# Study questions: a nanobody against a pentatricopeptide repeat protein

The surface to be covered lies on a pentatricopeptide repeat-containing protein from a flowering plant. It is built mostly from helices, and the starting nanobody reaches the target's His20, Phe22, Thr23, Glu24, Phe27, Tyr44, Thr52 and Leu56 there, plus Phe49 in a loop. It is a mixed patch, with aromatic rings beside polar and charged groups.

Every structure and every verdict on binding below is computed; nothing has been measured in a laboratory.

Target sequence: MYESLIRCCEESELLAEASHIFTEMRFCGVEPSECVLKCMISVYCKMGFPETAHCLINQAESKGFLLNNHVVYVDVIAAYGKVKLWQKAESVVRNVRQRSNVDRKIWNALIQAYAASGCYE

Starting nanobody sequence: QVQLVESGGGLVQAGGSLKVSCAASGRTSSIYEMAWFRQAPGKEREFVSGISRDGYTYYADSVKGRFTISRDNTKNTVSLQMDSLKPEDTAVYYCAAVLRPAFIIPLSRNWDYWGQGTQVTVSS

This is the structural model for those sequences.
């Protein structure tokens, strides 16, 4: 029930509504699935809250989710770039690099985050 | 940048009611979520109730049905109406604010701005 409502809200760009439903899910003690976490990572990135989205990535990783899924990392890195927090975008890539080879799309997102932040290294 | 001032605490008999208020000043347009936490002597600070920018409200199980949070955006004030008070509600009540969604994990360390606290004491 929560999952389908969250996905519907995310698809319809009802971002505050998706956030509310997700929060209610957590208050009721319902554990979010990998699909719900991916949706909410996207929602918080779109809302301009990359730190909240990053927190959800950490939760998903602690449960063993998101292995080899570059999309959520690209989204968070891009969102950090938009708010000029390139150092945190670097930390996302560094953590991925410690576990696996970093996908080209993730490197490209980091380069774009540097450009958006005015960093030319 | 954001200052929070609580008021309205006091002493009340069990079964009674009390209203605490929190006035925000400074960069109030940047506030995303506001909440009440409380801390009893010898215990950790715990979430009580919160309200989002869009008006959604949340309550800890221990206060659900007895406490009501409300917000007056024209005065930048958040209030907590506390009914059917019990001695275990005795605590210092703190207003908190944050500039991002934080209710997904309502831990005190995730909140950036705090008031000084107001004492609520419920006598038996």

Numbering runs sequentially along each chain. Each candidate is compared with the reference, the best design so far, which at first is the starting nanobody.

## 1. p.Tyr58Ser

Q: Tyr58 sits in the binder's CDR2. What does the substitution p.Tyr58Ser do?

A: Predicted affinity decreases, and the reference stays. Tyr58 hydrogen-bonds to the target's His20 and packs against His20, Thr23, Glu24 and Phe27. Ser58 keeps only the Phe27 contact. Neighboring Tyr56 gains contacts with the target's Ala16 and Glu17, but these don't make up the difference. Serine is probably too small to replace the ring.

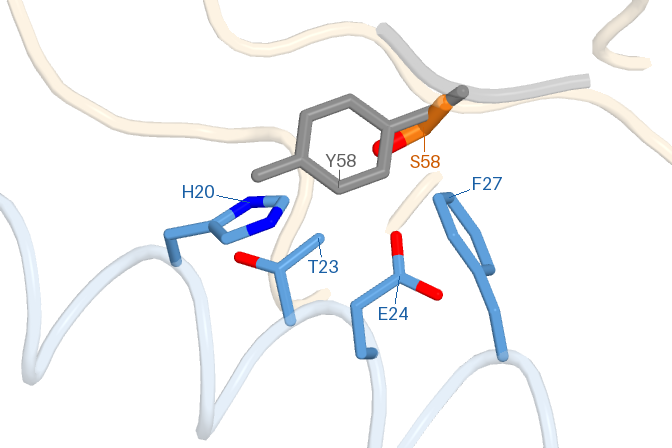
Close-up of p.Tyr58Ser, with the old side chain gray, the new one orange and the target's His20, Thr23, Glu24 and Phe27 blue. Each close-up shows one of several predicted models, with close polar atoms joined by dashes; the discussion ignores those that don't recur across predictions.

## 2. p.Arg100Leu

Q: Arg100 is in CDR3. How does the candidate p.Arg100Leu fare?

A: It comes out far behind in the prediction, so Arg100 is kept. In the reference, Arg100 packs on the target's Phe49. For Leu100 the model gives no placement reliable enough to read contacts from. The substitution removes a positive charge, but the listed contacts alone don't explain so large a drop.

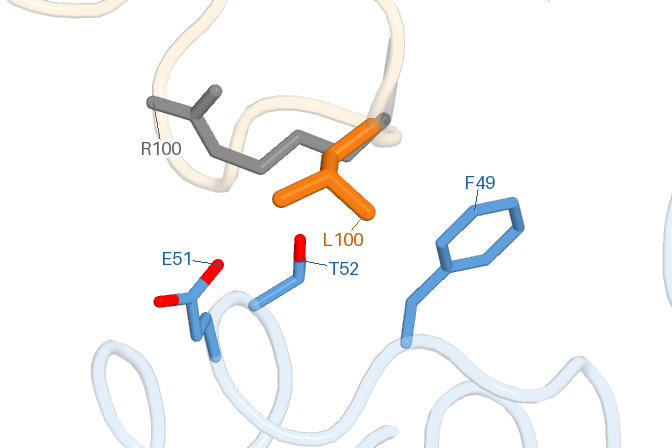
Close-up of p.Arg100Leu, laid onto the earlier design's pose, with the target's Phe49, Glu51 and Thr52.

## 3. p.Asp54Asn

Q: What follows from p.Asp54Asn, a substitution in CDR2 that removes a negative charge?

A: Predicted affinity is about unchanged, and the reference keeps Asp54. Both side chains make only marginal contact with the target's Ala16. That small, nonpolar neighbor probably gives the charge little to act on.

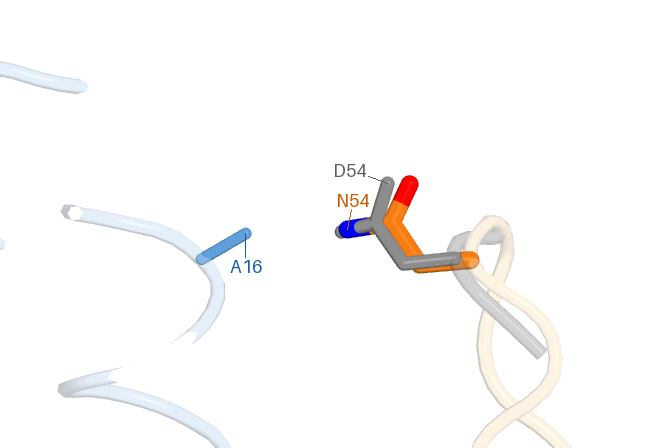
Close-up of p.Asp54Asn, with the target's Ala16.

## 4. p.Tyr59His

Q: Tyr59 is next to Tyr58 in CDR2. Does p.Tyr59His change the outlook?

A: Hardly: the candidate scores level with the reference, which isn't replaced. Tyr59 only grazes the target's Phe27, and His59 does the same. A side chain at the edge of the interface likely has little influence on binding.

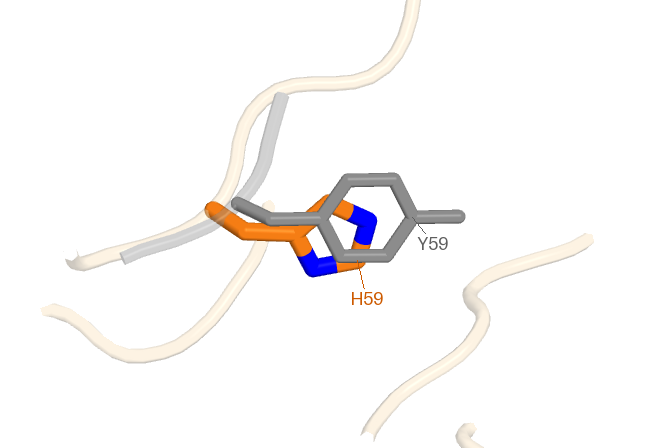
Close-up of p.Tyr59His, where no target residue is close enough to be drawn.

## 5. p.Thr57Lys/p.Ile104Trp

Q: One substitution is in CDR2, the other in CDR3. What does the pair p.Thr57Lys/p.Ile104Trp do?

A: The pair is neither superior nor inferior by the score, and neither substitution is carried forward. Position 57 stays in slight contact with the target's Glu24. Ile104 packs on the target's Phe22, Tyr44 and Leu56; Trp104 keeps Phe22 and Leu56, loses Tyr44, and adds Arg26, Thr52 and Cys55. The larger ring exchanges contacts without a predicted benefit, though the pair can't show each substitution's own effect.

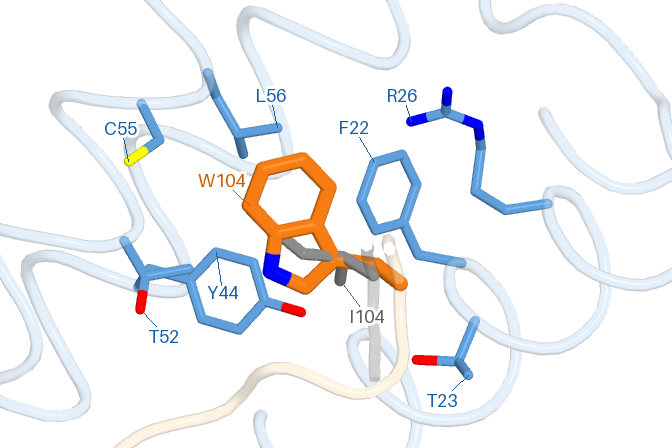
Close-up of p.Ile104Trp, with the target's Phe22, Thr23, Arg26, Tyr44, Thr52, Cys55 and Leu56.

## 6. p.Phe103Tyr

Q: Phe103 lies in CDR3. What is the effect of p.Phe103Tyr, which adds a hydroxyl to the ring?

A: Predicted affinity holds about steady, and Phe103 remains. The phenylalanine has only light contact with the target's Thr23 and Phe27, whereas Tyr103 settles against Arg26, Cys55 and Leu56. Meanwhile the binder's Ile104 loses its contact with the target's Phe22, which may offset the gain.

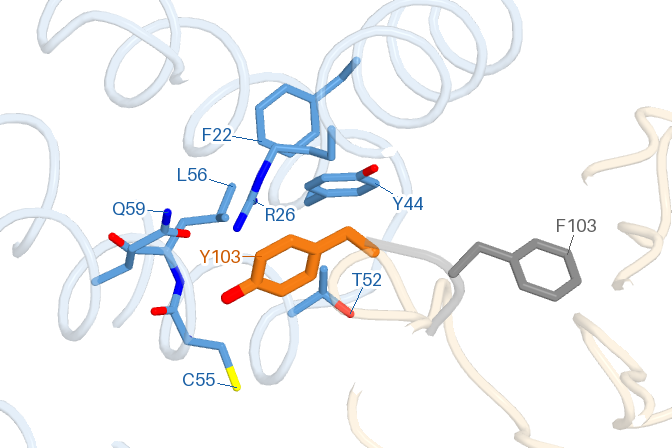
Close-up of p.Phe103Tyr, with the target's Phe22, Arg26, Tyr44, Thr52, Cys55, Leu56 and Gln59.

## 7. p.Tyr58Val

Q: Position 58 again: what does p.Tyr58Val do?

A: It is expected to reduce affinity by a large margin, so Tyr58 stays. The tyrosine's hydrogen bond to the target's His20, and its packing on His20, Thr23, Glu24 and Phe27, have no dependable counterpart, because Val58 isn't placed with confidence. Valine has neither an aromatic ring nor a polar group, a plausible reason for the drop.

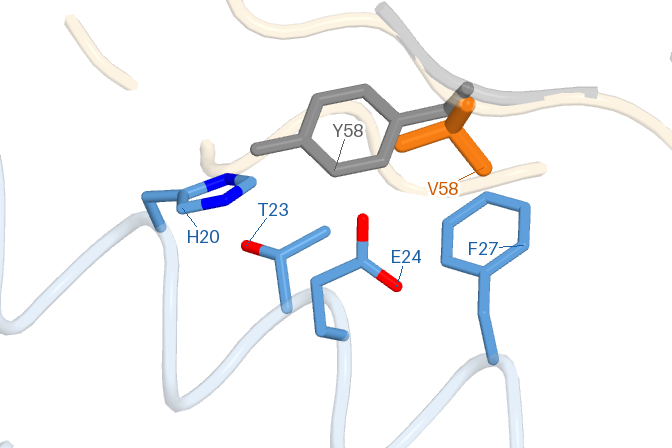
Close-up of p.Tyr58Val, laid onto the earlier design's pose, with the target's His20, Thr23, Glu24 and Phe27.

## 8. p.Tyr32His/p.Tyr56Ser

Q: Two tyrosines change together, one in CDR1 and one in CDR2. Where does p.Tyr32His/p.Tyr56Ser end up?

A: Far behind the reference, which keeps both tyrosines. Tyr32 packs on the target's Phe49 and Tyr56 on its His20; the model offers no trustworthy position for either replacement. Losing aromatic surface at two places may be the cause, but the pair doesn't show which loss matters more.

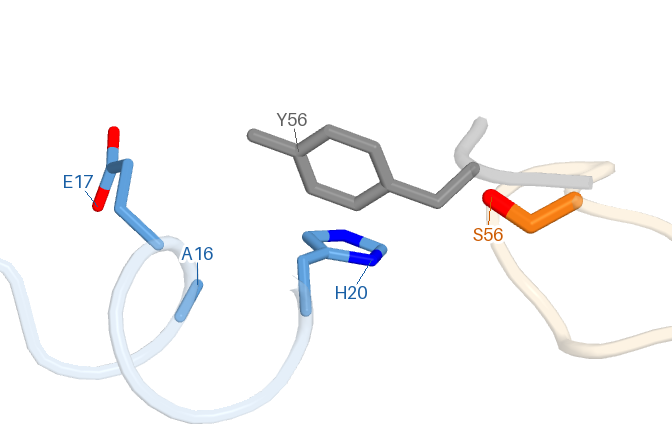
Close-up of p.Tyr56Ser, with the target's Ala16, Glu17 and His20.

## 9. p.Tyr59Val/p.Ile104Glu

Q: What does p.Tyr59Val/p.Ile104Glu do, with one substitution in CDR2 and one in CDR3?

A: Predicted affinity increases, and the pair becomes part of the new reference. Val59, like Tyr59, only skims the target's Phe27. Ile104's packing on the target's Phe22, Tyr44 and Leu56 gives way to a salt bridge between Glu104 and the target's Arg26. Phe103 also gains contacts with Thr52 and Leu56, and Ile105 with Thr23, while the backbone hydrogen bond from Pro101 to Thr52 disappears. Opposite charges pairing at Arg26 is a likely contributor, though the two substitutions aren't separated.

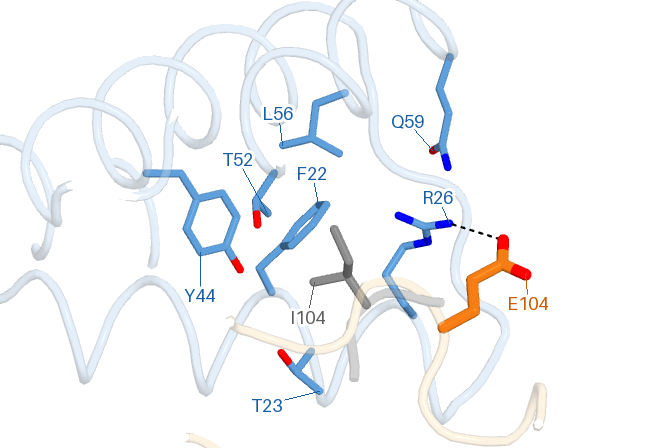
Close-up of p.Ile104Glu, with the target's Phe22, Thr23, Arg26, Tyr44, Thr52, Leu56 and Gln59.

## 10. p.Pro106Tyr

Q: Pro106 is in CDR3. How does p.Pro106Tyr compare with the reference that now carries Val59 and Glu104?

A: It comes out ahead in the prediction, and Tyr106 joins the reference. Proline and tyrosine both pack on the target's Phe27, so the contact partner is the same. Tyrosine brings an aromatic ring to another aromatic ring, which probably makes that contact more favorable.

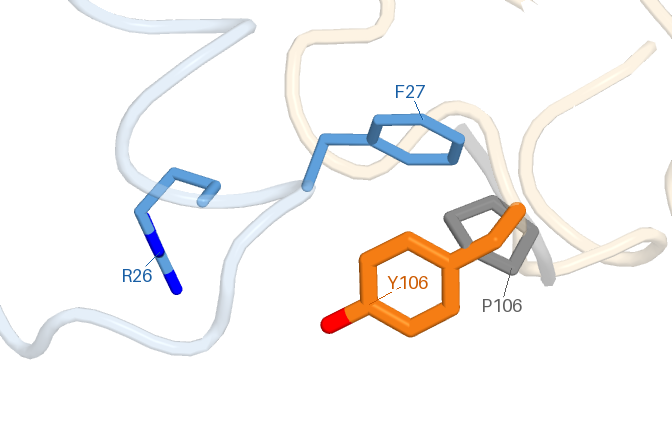
Close-up of p.Pro106Tyr, with the target's Arg26 and Phe27.

## 11. p.Tyr56Ser

Q: What happens when p.Tyr56Ser is made alone, in the current reference?

A: The candidate is inferior by the score, and Tyr56 is retained. The tyrosine packs on the target's Ala16, Glu17 and His20. Ser56 touches only His20, although it gains a hydrogen bond there. One polar contact probably doesn't repay the lost ring surface.

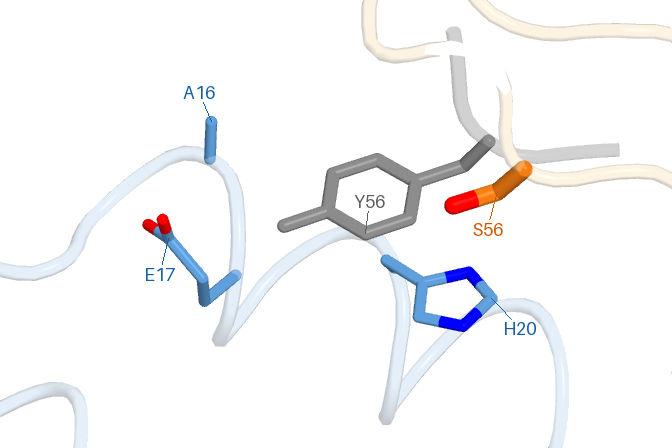
Close-up of p.Tyr56Ser, with the target's Ala16, Glu17 and His20.

## 12. p.Asp54Phe/p.Arg100Gly

Q: One side chain grows in CDR2 while another vanishes in CDR3. What does p.Asp54Phe/p.Arg100Gly do?

A: Affinity is expected to fall, and the reference doesn't change. Phe54 now packs on the target's Ala16, which Asp54 only brushed. Gly100 has just a trace of Arg100's contact with Phe49. The loss at 100 may outweigh the gain at 54, but the pair leaves that open.

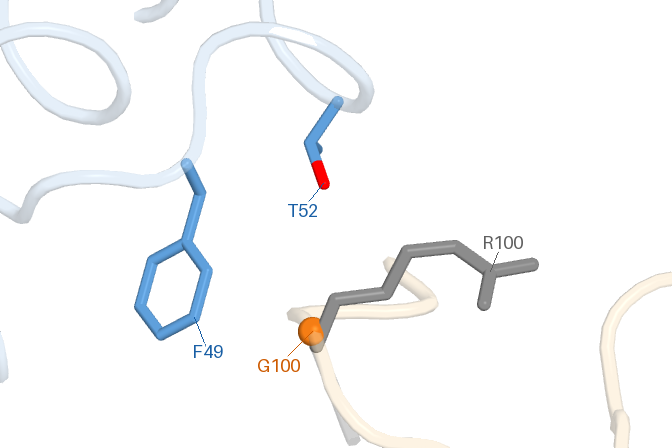
Close-up of p.Arg100Gly, with the target's Phe49 and Thr52.

## 13. p.Glu33Asp/p.Glu104Ile

Q: What does p.Glu33Asp/p.Glu104Ile do, given that it restores the starting residue at 104?

A: Predicted affinity decreases, so Glu104 stays. Position 33, in CDR1, has no steady target contact before or after. Ile104 still packs on the target's Arg26 but can't form the salt bridge, and Phe103 loses Phe22 and Thr52. The missing charge pair is a reasonable explanation, with a contribution from position 33 not excluded.

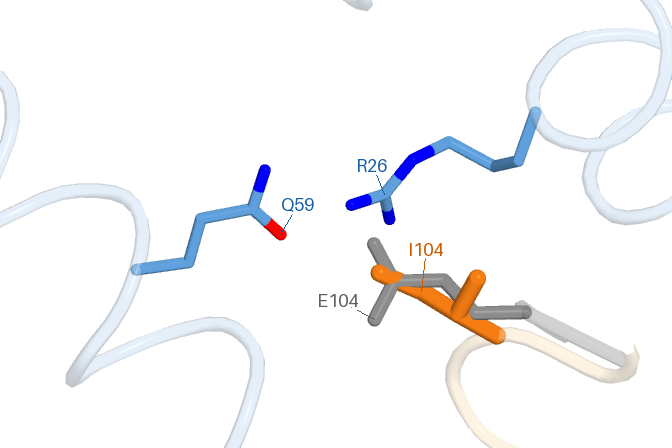
Close-up of p.Glu104Ile, with the target's Arg26 and Gln59.

## 14. p.Leu99Tyr/p.Arg100Gly

Q: These CDR3 neighbors change together. What is the result of p.Leu99Tyr/p.Arg100Gly?

A: The candidate falls behind the reference and is dropped. Tyr99 meets the target's Phe49 as lightly as Leu99 did, while Gly100 gives up Arg100's packing there for faint contact with Phe49 and Thr52. Asp54 gains Ala16 and Pro101 gains Thr52, yet the prediction is still worse. Glycine's lack of a side chain may be part of the reason.

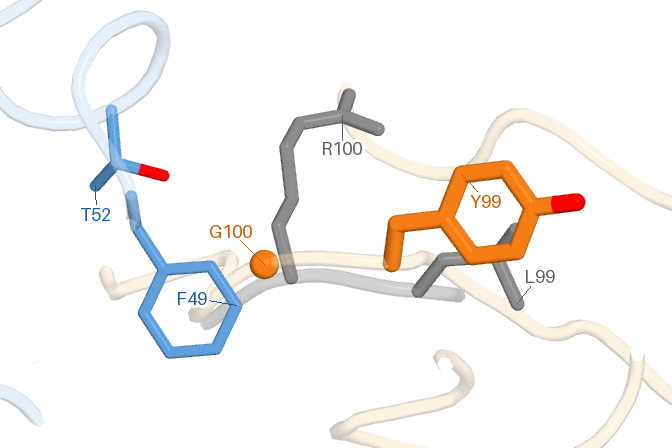
Close-up of p.Leu99Tyr/p.Arg100Gly, with the target's Phe49 and Thr52.

## 15. p.Asp54Phe/p.Leu99Tyr

Q: Here Arg100 is left in place. What does p.Asp54Phe/p.Leu99Tyr do?

A: This pair, too, is expected to reduce affinity, and neither substitution is kept. Phe54 packs on the target's Ala16, Tyr99 still only brushes Phe49, and the binder's Tyr32 gains a hydrogen bond to Ser19. No contact is listed as lost, so the contacts don't explain the result.

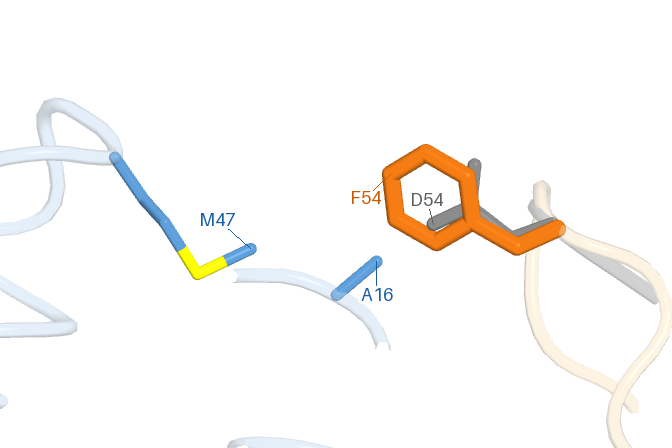
Close-up of p.Asp54Phe, with the target's Ala16 and Met47.

## 16. p.Asp54Phe/p.Pro101Asn

Q: Pro101 sits in CDR3. What does p.Asp54Phe/p.Pro101Asn do?

A: Predicted affinity drops sharply, and the reference stands. Pro101 packs on the target's Tyr44 and Phe49, but neither new side chain has a pose firm enough to interpret. Asparagine is more polar than proline and may suit those two rings poorly; the pair can't confirm it.

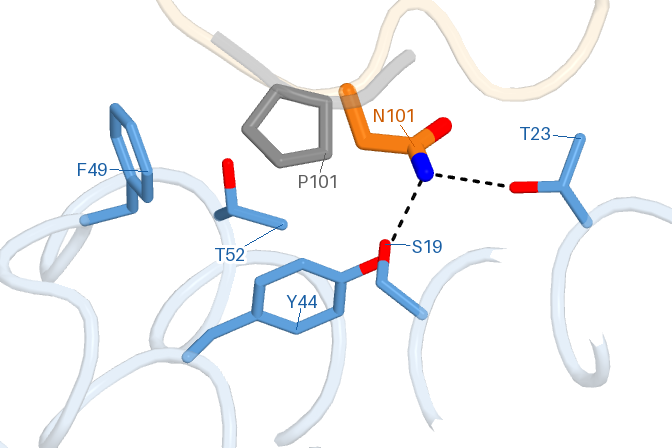
Close-up of p.Pro101Asn, with the target's Ser19, Thr23, Tyr44, Phe49 and Thr52.

## 17. p.Leu99Gly/p.Pro101Trp

Q: What does p.Leu99Gly/p.Pro101Trp do, with a large ring at position 101?

A: It lands far behind in the prediction and isn't adopted. Trp101 reaches the target's Ala16, Ser19, His20, Tyr44, Met47 and Phe49, well beyond Pro101's Tyr44 and Phe49, and Asp54 gains a hydrogen bond to His20. However, Tyr32 loses Met47 and Tyr58 loses its packing on His20. The bulky ring may displace better-placed tyrosines.

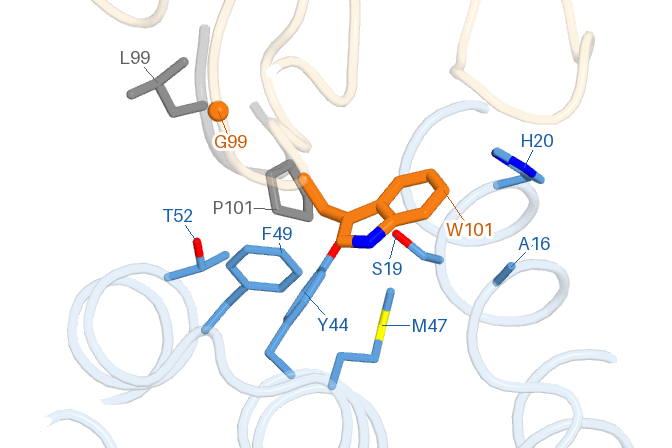
Close-up of p.Leu99Gly/p.Pro101Trp, with the target's Ala16, Ser19, His20, Tyr44, Met47, Phe49 and Thr52.

## 18. p.Arg100Gly/p.Pro101Asn

Q: Two adjacent CDR3 residues change. How does p.Arg100Gly/p.Pro101Asn compare?

A: It is inferior by a wide margin, and both original residues remain. Arg100's packing on the target's Phe49 and Pro101's on Tyr44 and Phe49 have no reliably modeled replacement. Less side-chain surface near Phe49 may contribute, but the two effects can't be divided.

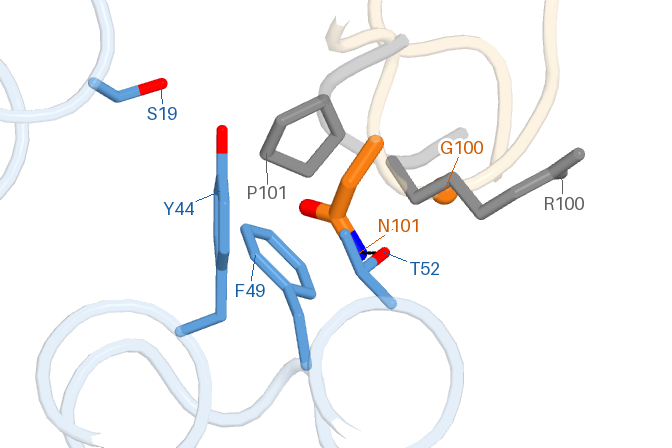
Close-up of p.Arg100Gly/p.Pro101Asn, with the target's Ser19, Tyr44, Phe49 and Thr52.

## The best design and what this target wants

The overall best is the starting nanobody with p.Tyr59Val/p.Ile104Glu/p.Pro106Tyr. It is predicted to bind far better than the start, with moderate confidence in its interface.

Final nanobody sequence: QVQLVESGGGLVQAGGSLKVSCAASGRTSSIYEMAWFRQAPGKEREFVSGISRDGYTYVADSVKGRFTISRDNTKNTVSLQMDSLKPEDTAVYYCAAVLRPAFEIYLSRNWDYWGQGTQVTVSS

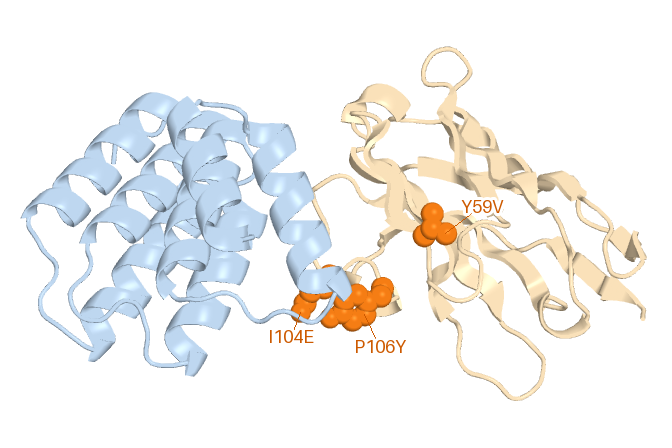
The whole final complex, with the target pale blue, the binder pale orange and the side chains that differ from the start as orange spheres.

The predictions favor aromatic side chains in CDR2 against the target's first helical stretch. Tyr58 should stay, since both serine and valine there are worse, and so should Tyr56, which covers Ala16, Glu17 and His20. Tyr32 faces Met47 and Phe49, but it was changed only alongside Tyr56, so its own weight is unknown.

In CDR3, position 104 appears to want a negative charge facing the target's Arg26. Tryptophan there brought no gain, and returning to isoleucine went with a loss, though each of these changes had a partner. Position 106 favors an aromatic ring on Phe27, a result that stands on its own. Arg100 is best kept: leucine alone is far worse, and glycine appears only in losing pairs. Compact Pro101 also looks worth keeping, as asparagine and tryptophan both accompany large losses, again only in pairs.

Positions 54 and 59 sit at the margin and tolerate some change, but Phe54 never accompanies a gain, despite its added contact. What to avoid, then, is trimming the tyrosines, emptying position 100, or adding bulk merely to touch more of the target.